The target was the sulfur carrier subunit of a bacterial molybdopterin synthase, and the binder was an antibody Fv.

Target sequence: MRVNVHFYGFVRDVVDTSRIAIETSQDISVRELLDLASKRFGEALRERLLSGSGELQANVRVFVGEDETASLETPISDGQNGSTEVKVFVLSATAGG

Starting binder: VH: EVQLVESGGGLVQPGGSLRLSCAASGFTGRMNLIHWVRQAPGKGLEWVGWILIPYEYPDYADSVKGRFTISADTSKNTAYLQMNSLRAEDTAVYYCARARPSSDYWGQGTLVTVSS VL: DIQMTQSPSSLSASVGDRVTITCRASQDISDWPAWYQQKPGKAPKLLIYSAHNLQSGVPSRFSGSGSGTDFTLTISSLQPEDFATYYCQQHLDEGWTFGQGTKVEIK

The site spanned several strands and adjoining loops, with hydrophobic residues (Y8, F63, F89, L91) among charged ones (R2, R12, R19, R61, E66, E68, K87). Binder residues are marked VH or VL and numbered sequentially along each chain; unmarked residues belong to the target. Nothing was assayed, and all structures and binding effects were computed. Each step mutated the template, the best design up to that point.

Step 1 combined VH R30H/R100L with VL L92I. VH R30 had grazed E66 and E68, VH R100 had a backbone hydrogen bond to K87, and VL L92 had contacted S18 and R19. The predicted hold on the target was firmer, and the variant became the template. VH H30 made no steady contact, VH L100 packed against E66, and VL I92 stayed against R19. Both backbone bonds, to K87 and S18, were lost, so the contacts did not readily explain the gain.

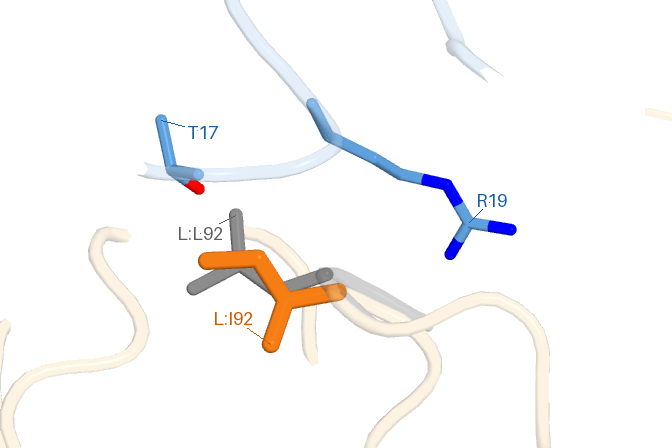
VL L92I near T17 and R19, with the old side chain gray, the new one orange and target residues blue. In every panel, a dashed line is a polar contact in that particular model; the discussion ignores those that don't recur across predictions.

Step 2 introduced VH Y55D and VL W32P/H91F. VH Y55 had hydrogen-bonded to R61 and E68 and touched L91, VL W32 had covered N4 and R19 through A21, and VL H91 had brushed R19. Predicted affinity fell far behind the template's. No reliable pose emerged, plausibly because two large aromatic contacts were removed together.

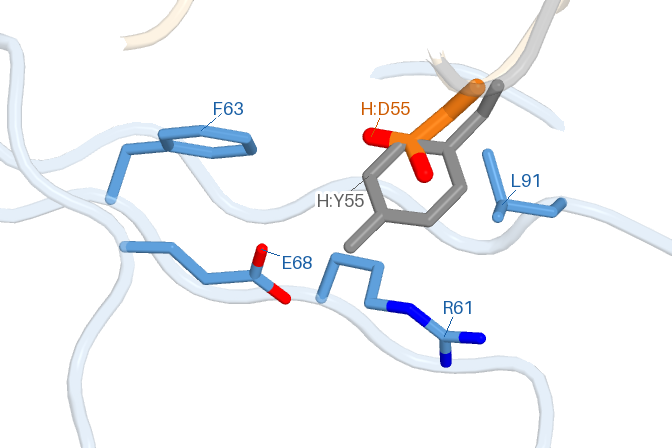
VH Y55D laid onto the earlier pose, near R61, F63, E68 and L91.

Step 3, VL I92K/E94T, replaced an isoleucine resting on R19 and a glutamate that contacted Y8, R12 and the G9 backbone. The pair disfavored modelled binding. Both new side chains made only glancing contacts, although VH N32 reached F63 and VL D93 bonded to S18. Added positive charge probably suited this arginine-bearing patch poorly.

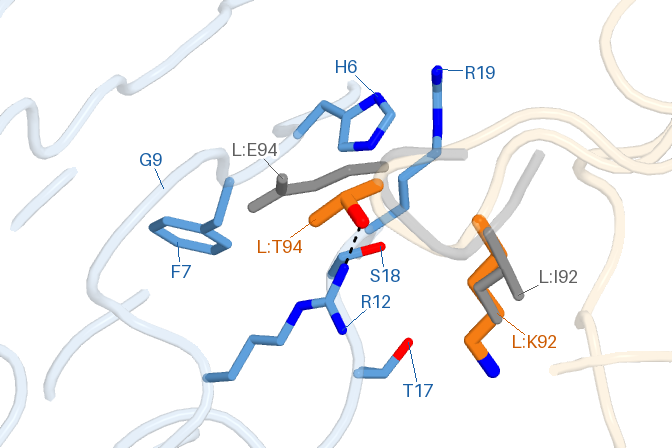
VL I92K/E94T near H6, G9, R12, S18 and R19.

Step 4, VL D31T/I92V, altered a salt bridge partner of R2 and the isoleucine against R19. Engagement was predicted to be roughly preserved, and the template was kept. VL T31 only grazed R2, but new backbone hydrogen bonds, from VL V92 to H6 and from VL W32 to R19, may have compensated.

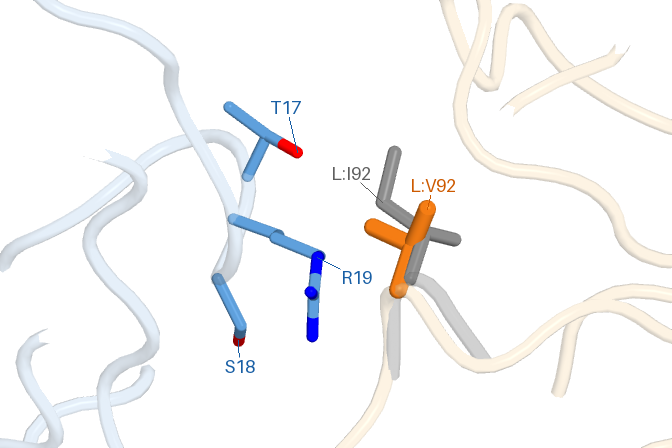
VL I92V near T17, S18 and R19.

Step 5 made VH Y57L/P101V and VL Y49V, whose original residues touched G9, F10 and L91; E85; and N81, respectively. Predicted binding was weaker than the template's. VH V101 retained E85, VL V49 lost N81, and VH L57 kept only L91. VH M31 gained F63, but VH L52 and VH Y55 lost contacts, suggesting that the smaller side chain at VH 57 had unsettled its loop.

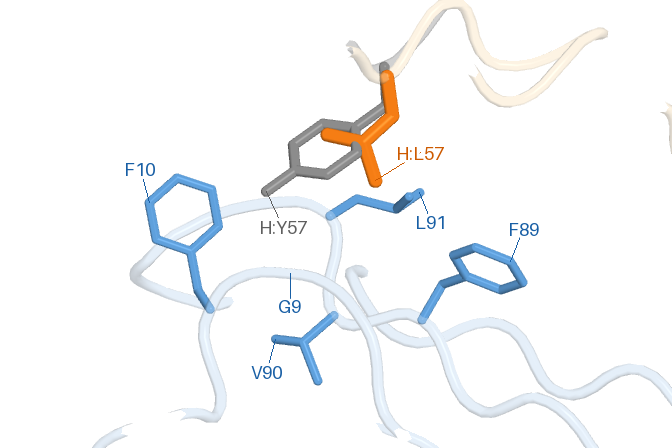
VH Y57L near G9, F10, F89, V90 and L91.

Step 6, VH L52Y/P101A, changed a leucine seated on F63 and F89 and the proline against E85. The computed hold was much looser, with no dependable pose. A bulky, hydroxyl-bearing ring may have fitted the hydrophobic patch badly, though the alanine could also have contributed.

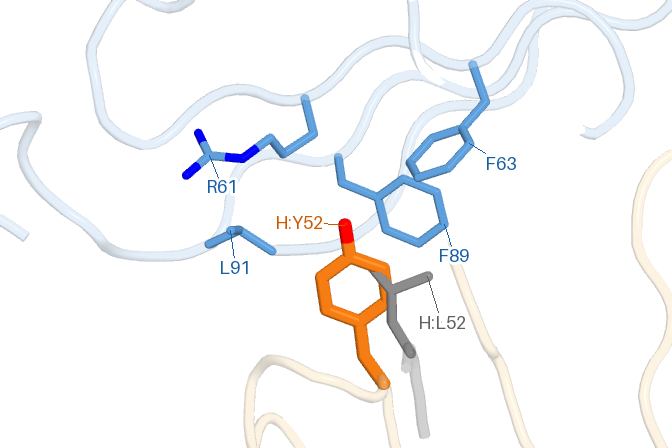
VH L52Y near R61, F63, F89 and L91.

Step 7 joined VH Y55F to VL D93R/E94I. The tyrosine had bonded to R61 and E68, the aspartate had skimmed S18, and the glutamate had contacted Y8, G9 and R12. Predicted affinity came out far behind, and the complex could not be placed with confidence. Losing the hydroxyl and making the VL loop more positive near target arginines were both plausible causes.

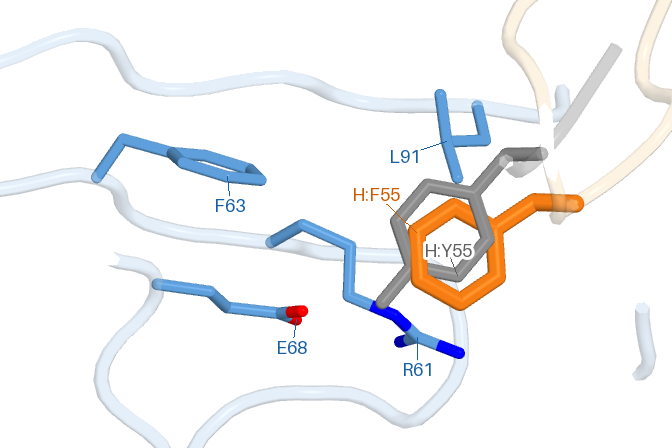
VH Y55F near R61, F63, E68 and L91.

Step 8, VH D59Q/R98H with VL Y49H, replaced residues that formed salt bridges to R12 and E66 and a hydrogen bond to N81. The modelled effect on binding was about neutral, and the template stood. VH H98 hydrogen-bonded to E66, the other two lost steady contact, and VL I92 gained a backbone bond to H6. The original interactions therefore appeared replaceable.

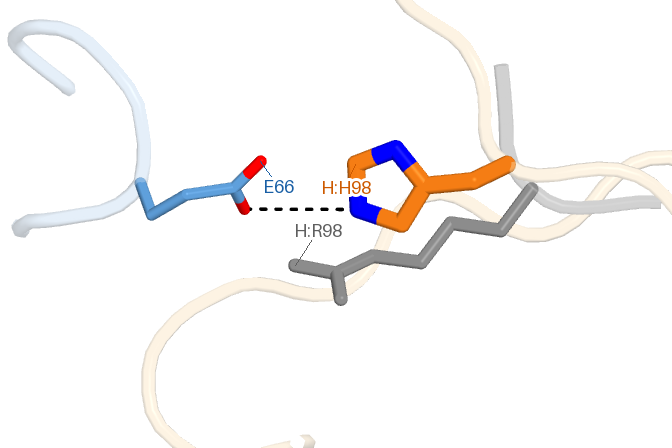
VH R98H beside E66.

Step 9, VL W32E/H91D, changed the tryptophan covering N4 and R19 through A21 and the histidine brushing R19. Engagement was expected to be impaired. Both acids formed salt bridges with R19, and VL D91 also contacted H6, but the packing on N4, I20 and A21 vanished. Charge pairing apparently could not replace the ring's broad surface.

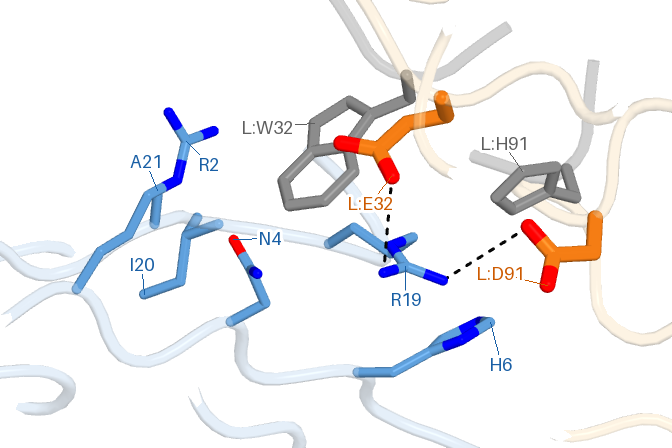
VL W32E/H91D near N4, H6, R19, I20 and A21.

Step 10 combined VH P101Y with VL W32F/E94D, at positions facing E85, the R19 strand and the Y8 to R12 segment. Predicted binding was about equivalent, so the template was unchanged. VL F32 retained the tryptophan's partners, VL D94 paired with R12, and VH Y101 added N4 and S83. The two conservative VL mutations seemed to preserve the necessary chemistry.

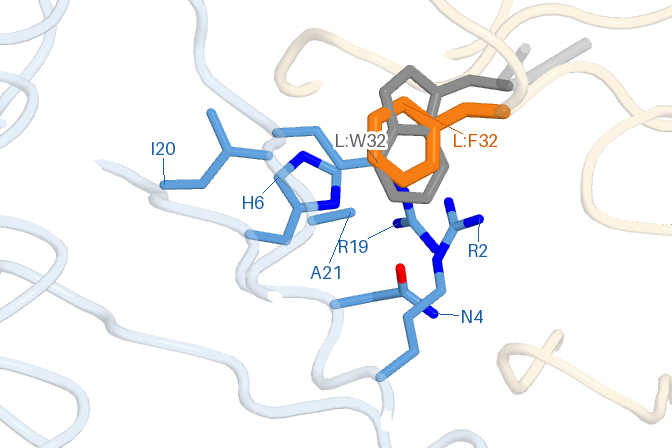
VL W32F near N4, R19, I20 and A21.

Step 11, VH P54K, replaced a proline with no steady target contact. The modelled hold was firmer, and the mutation was carried forward. The lysine formed a salt bridge with E68. As the only mutation, it accounted for the gain, probably by complementing the acidic loop without displacing a contact.

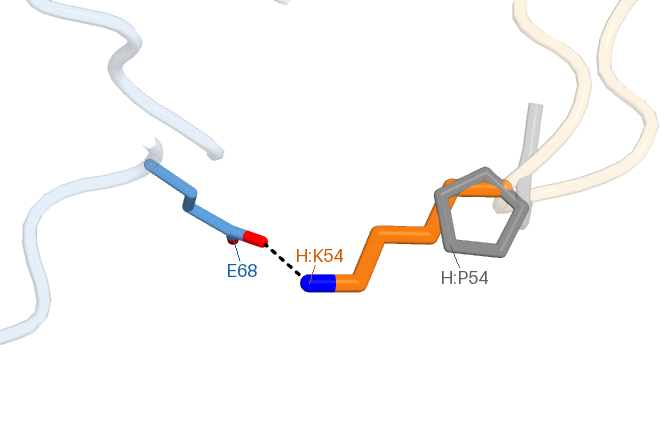
VH P54K beside E68.

Step 12 made VH L52F/Y55L and VL Y49K. The leucine had rested on F63 and F89, while the tyrosines had bonded to R61 and E68 (VH) and N81 (VL). Computed affinity came out behind the template's. Both new VH residues packed on F63 and F89, and VL K49 found no partner. The pose shifted and VH L33 lost Y8, K87 and F89, suggesting that the new packing came at the expense of the old.

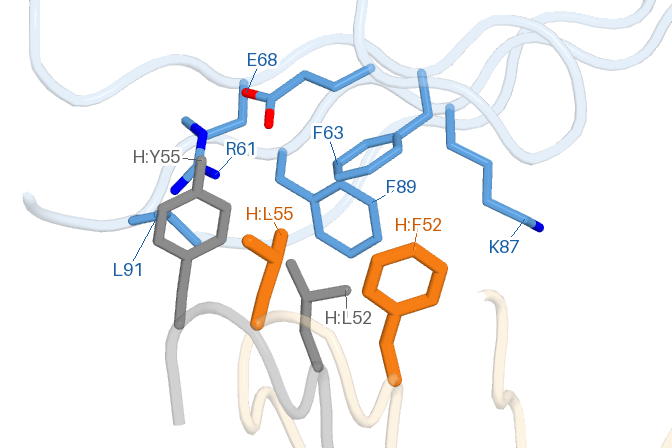
VH L52F/Y55L near R61, F63, E68, K87 and F89.

Step 13, VH P101N with VL E94N, changed residues touching E85 and Y8/G9, respectively. The pair had little predicted influence on binding and was not retained. VH N101 gained a hydrogen bond to E85, perhaps offsetting the faint contacts of VL N94.

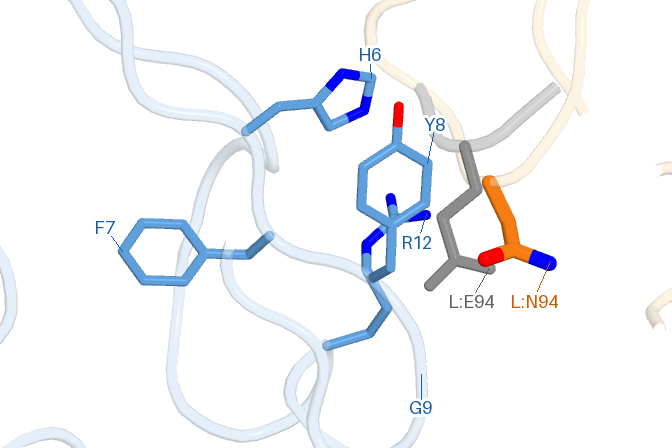
VL E94N near Y8, G9 and R12.

Step 14 paired VH Y57F with VL W32F, at rings lying on G9, F10 and L91 and on the R19 strand. Engagement was predicted to be enhanced, and both mutations entered the template. VL F32 kept its partners, while VH F57 added F89 and V90. Removing the hydroxyl may have let that ring settle closer, although neither mutation was tested alone.

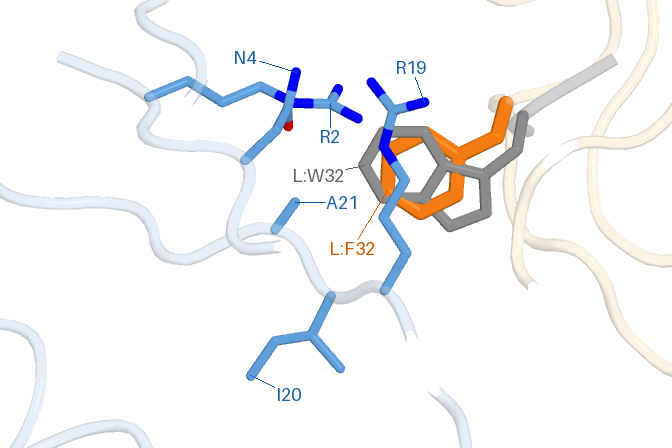
VL W32F near N4, R19, I20 and A21.

Step 15 introduced VH M31L/P101R and VL H91D. The methionine had no steady contact, the proline touched E85, and the histidine hydrogen-bonded to R19. Predicted binding was stronger, and the variant became the template. VH L31 packed against F63, E66, K87 and F89 and bonded to the E66 backbone. VH R101 kept E85 and added a backbone bond to R19, and VH L100 bonded to K87. VL D91 paired with R19, as in step 9, but now beside an aromatic at VL 32. Added packing and charge pairing probably both helped.

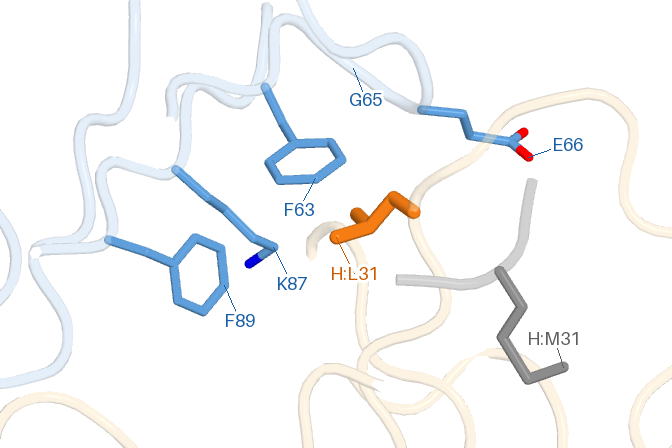
VH M31L near F63, G65, E66, K87 and F89, with the old binder laid onto the new pose.

This design was the best overall, with a confidently modelled interface and predicted binding far better than at the start. It carried VH R30H/M31L/P54K/Y57F/R100L/P101R and VL W32F/H91D/L92I.

Final binder: VH: EVQLVESGGGLVQPGGSLRLSCAASGFTGHLNLIHWVRQAPGKGLEWVGWILIKYEFPDYADSVKGRFTISADTSKNTAYLQMNSLRAEDTAVYYCARALRSSDYWGQGTLVTVSS VL: DIQMTQSPSSLSASVGDRVTITCRASQDISDFPAWYQQKPGKAPKLLIYSAHNLQSGVPSRFSGSGSGTDFTLTISSLQPEDFATYYCQQDIDEGWTFGQGTKVEIK

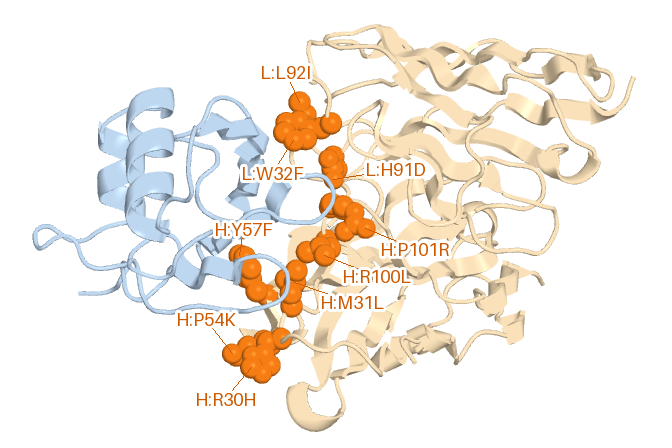
The final complex, with the target pale blue, the binder pale orange and side chains differing from the start as orange spheres.

Overall, the predictions favored hydrophobic coverage of Y8, F63 and F89 by leucines at VH 31, 33 and 52 and tryptophan at VH 50. They also favored aromatic rings at VH 57, over G9, F10 and L91, and at VL 32, over the R19 strand, with tyrosine at VH 55 bridging R61 and E68. Around this core, they favored basic residues facing E66 and E68 (VH 98 and 54) and acidic ones facing R2, R19 and R12 (VL 31, 91 and 94). Only the VH 54 lysine was tested in isolation; VH 98, VH 101, VL 31 and VL 94 tolerated some substitutions. Combinations were disfavored when they enlarged VH L52, replaced VH Y55, removed the ring at VH 57 or VL 32, or put positive charge at VL 92 or 93.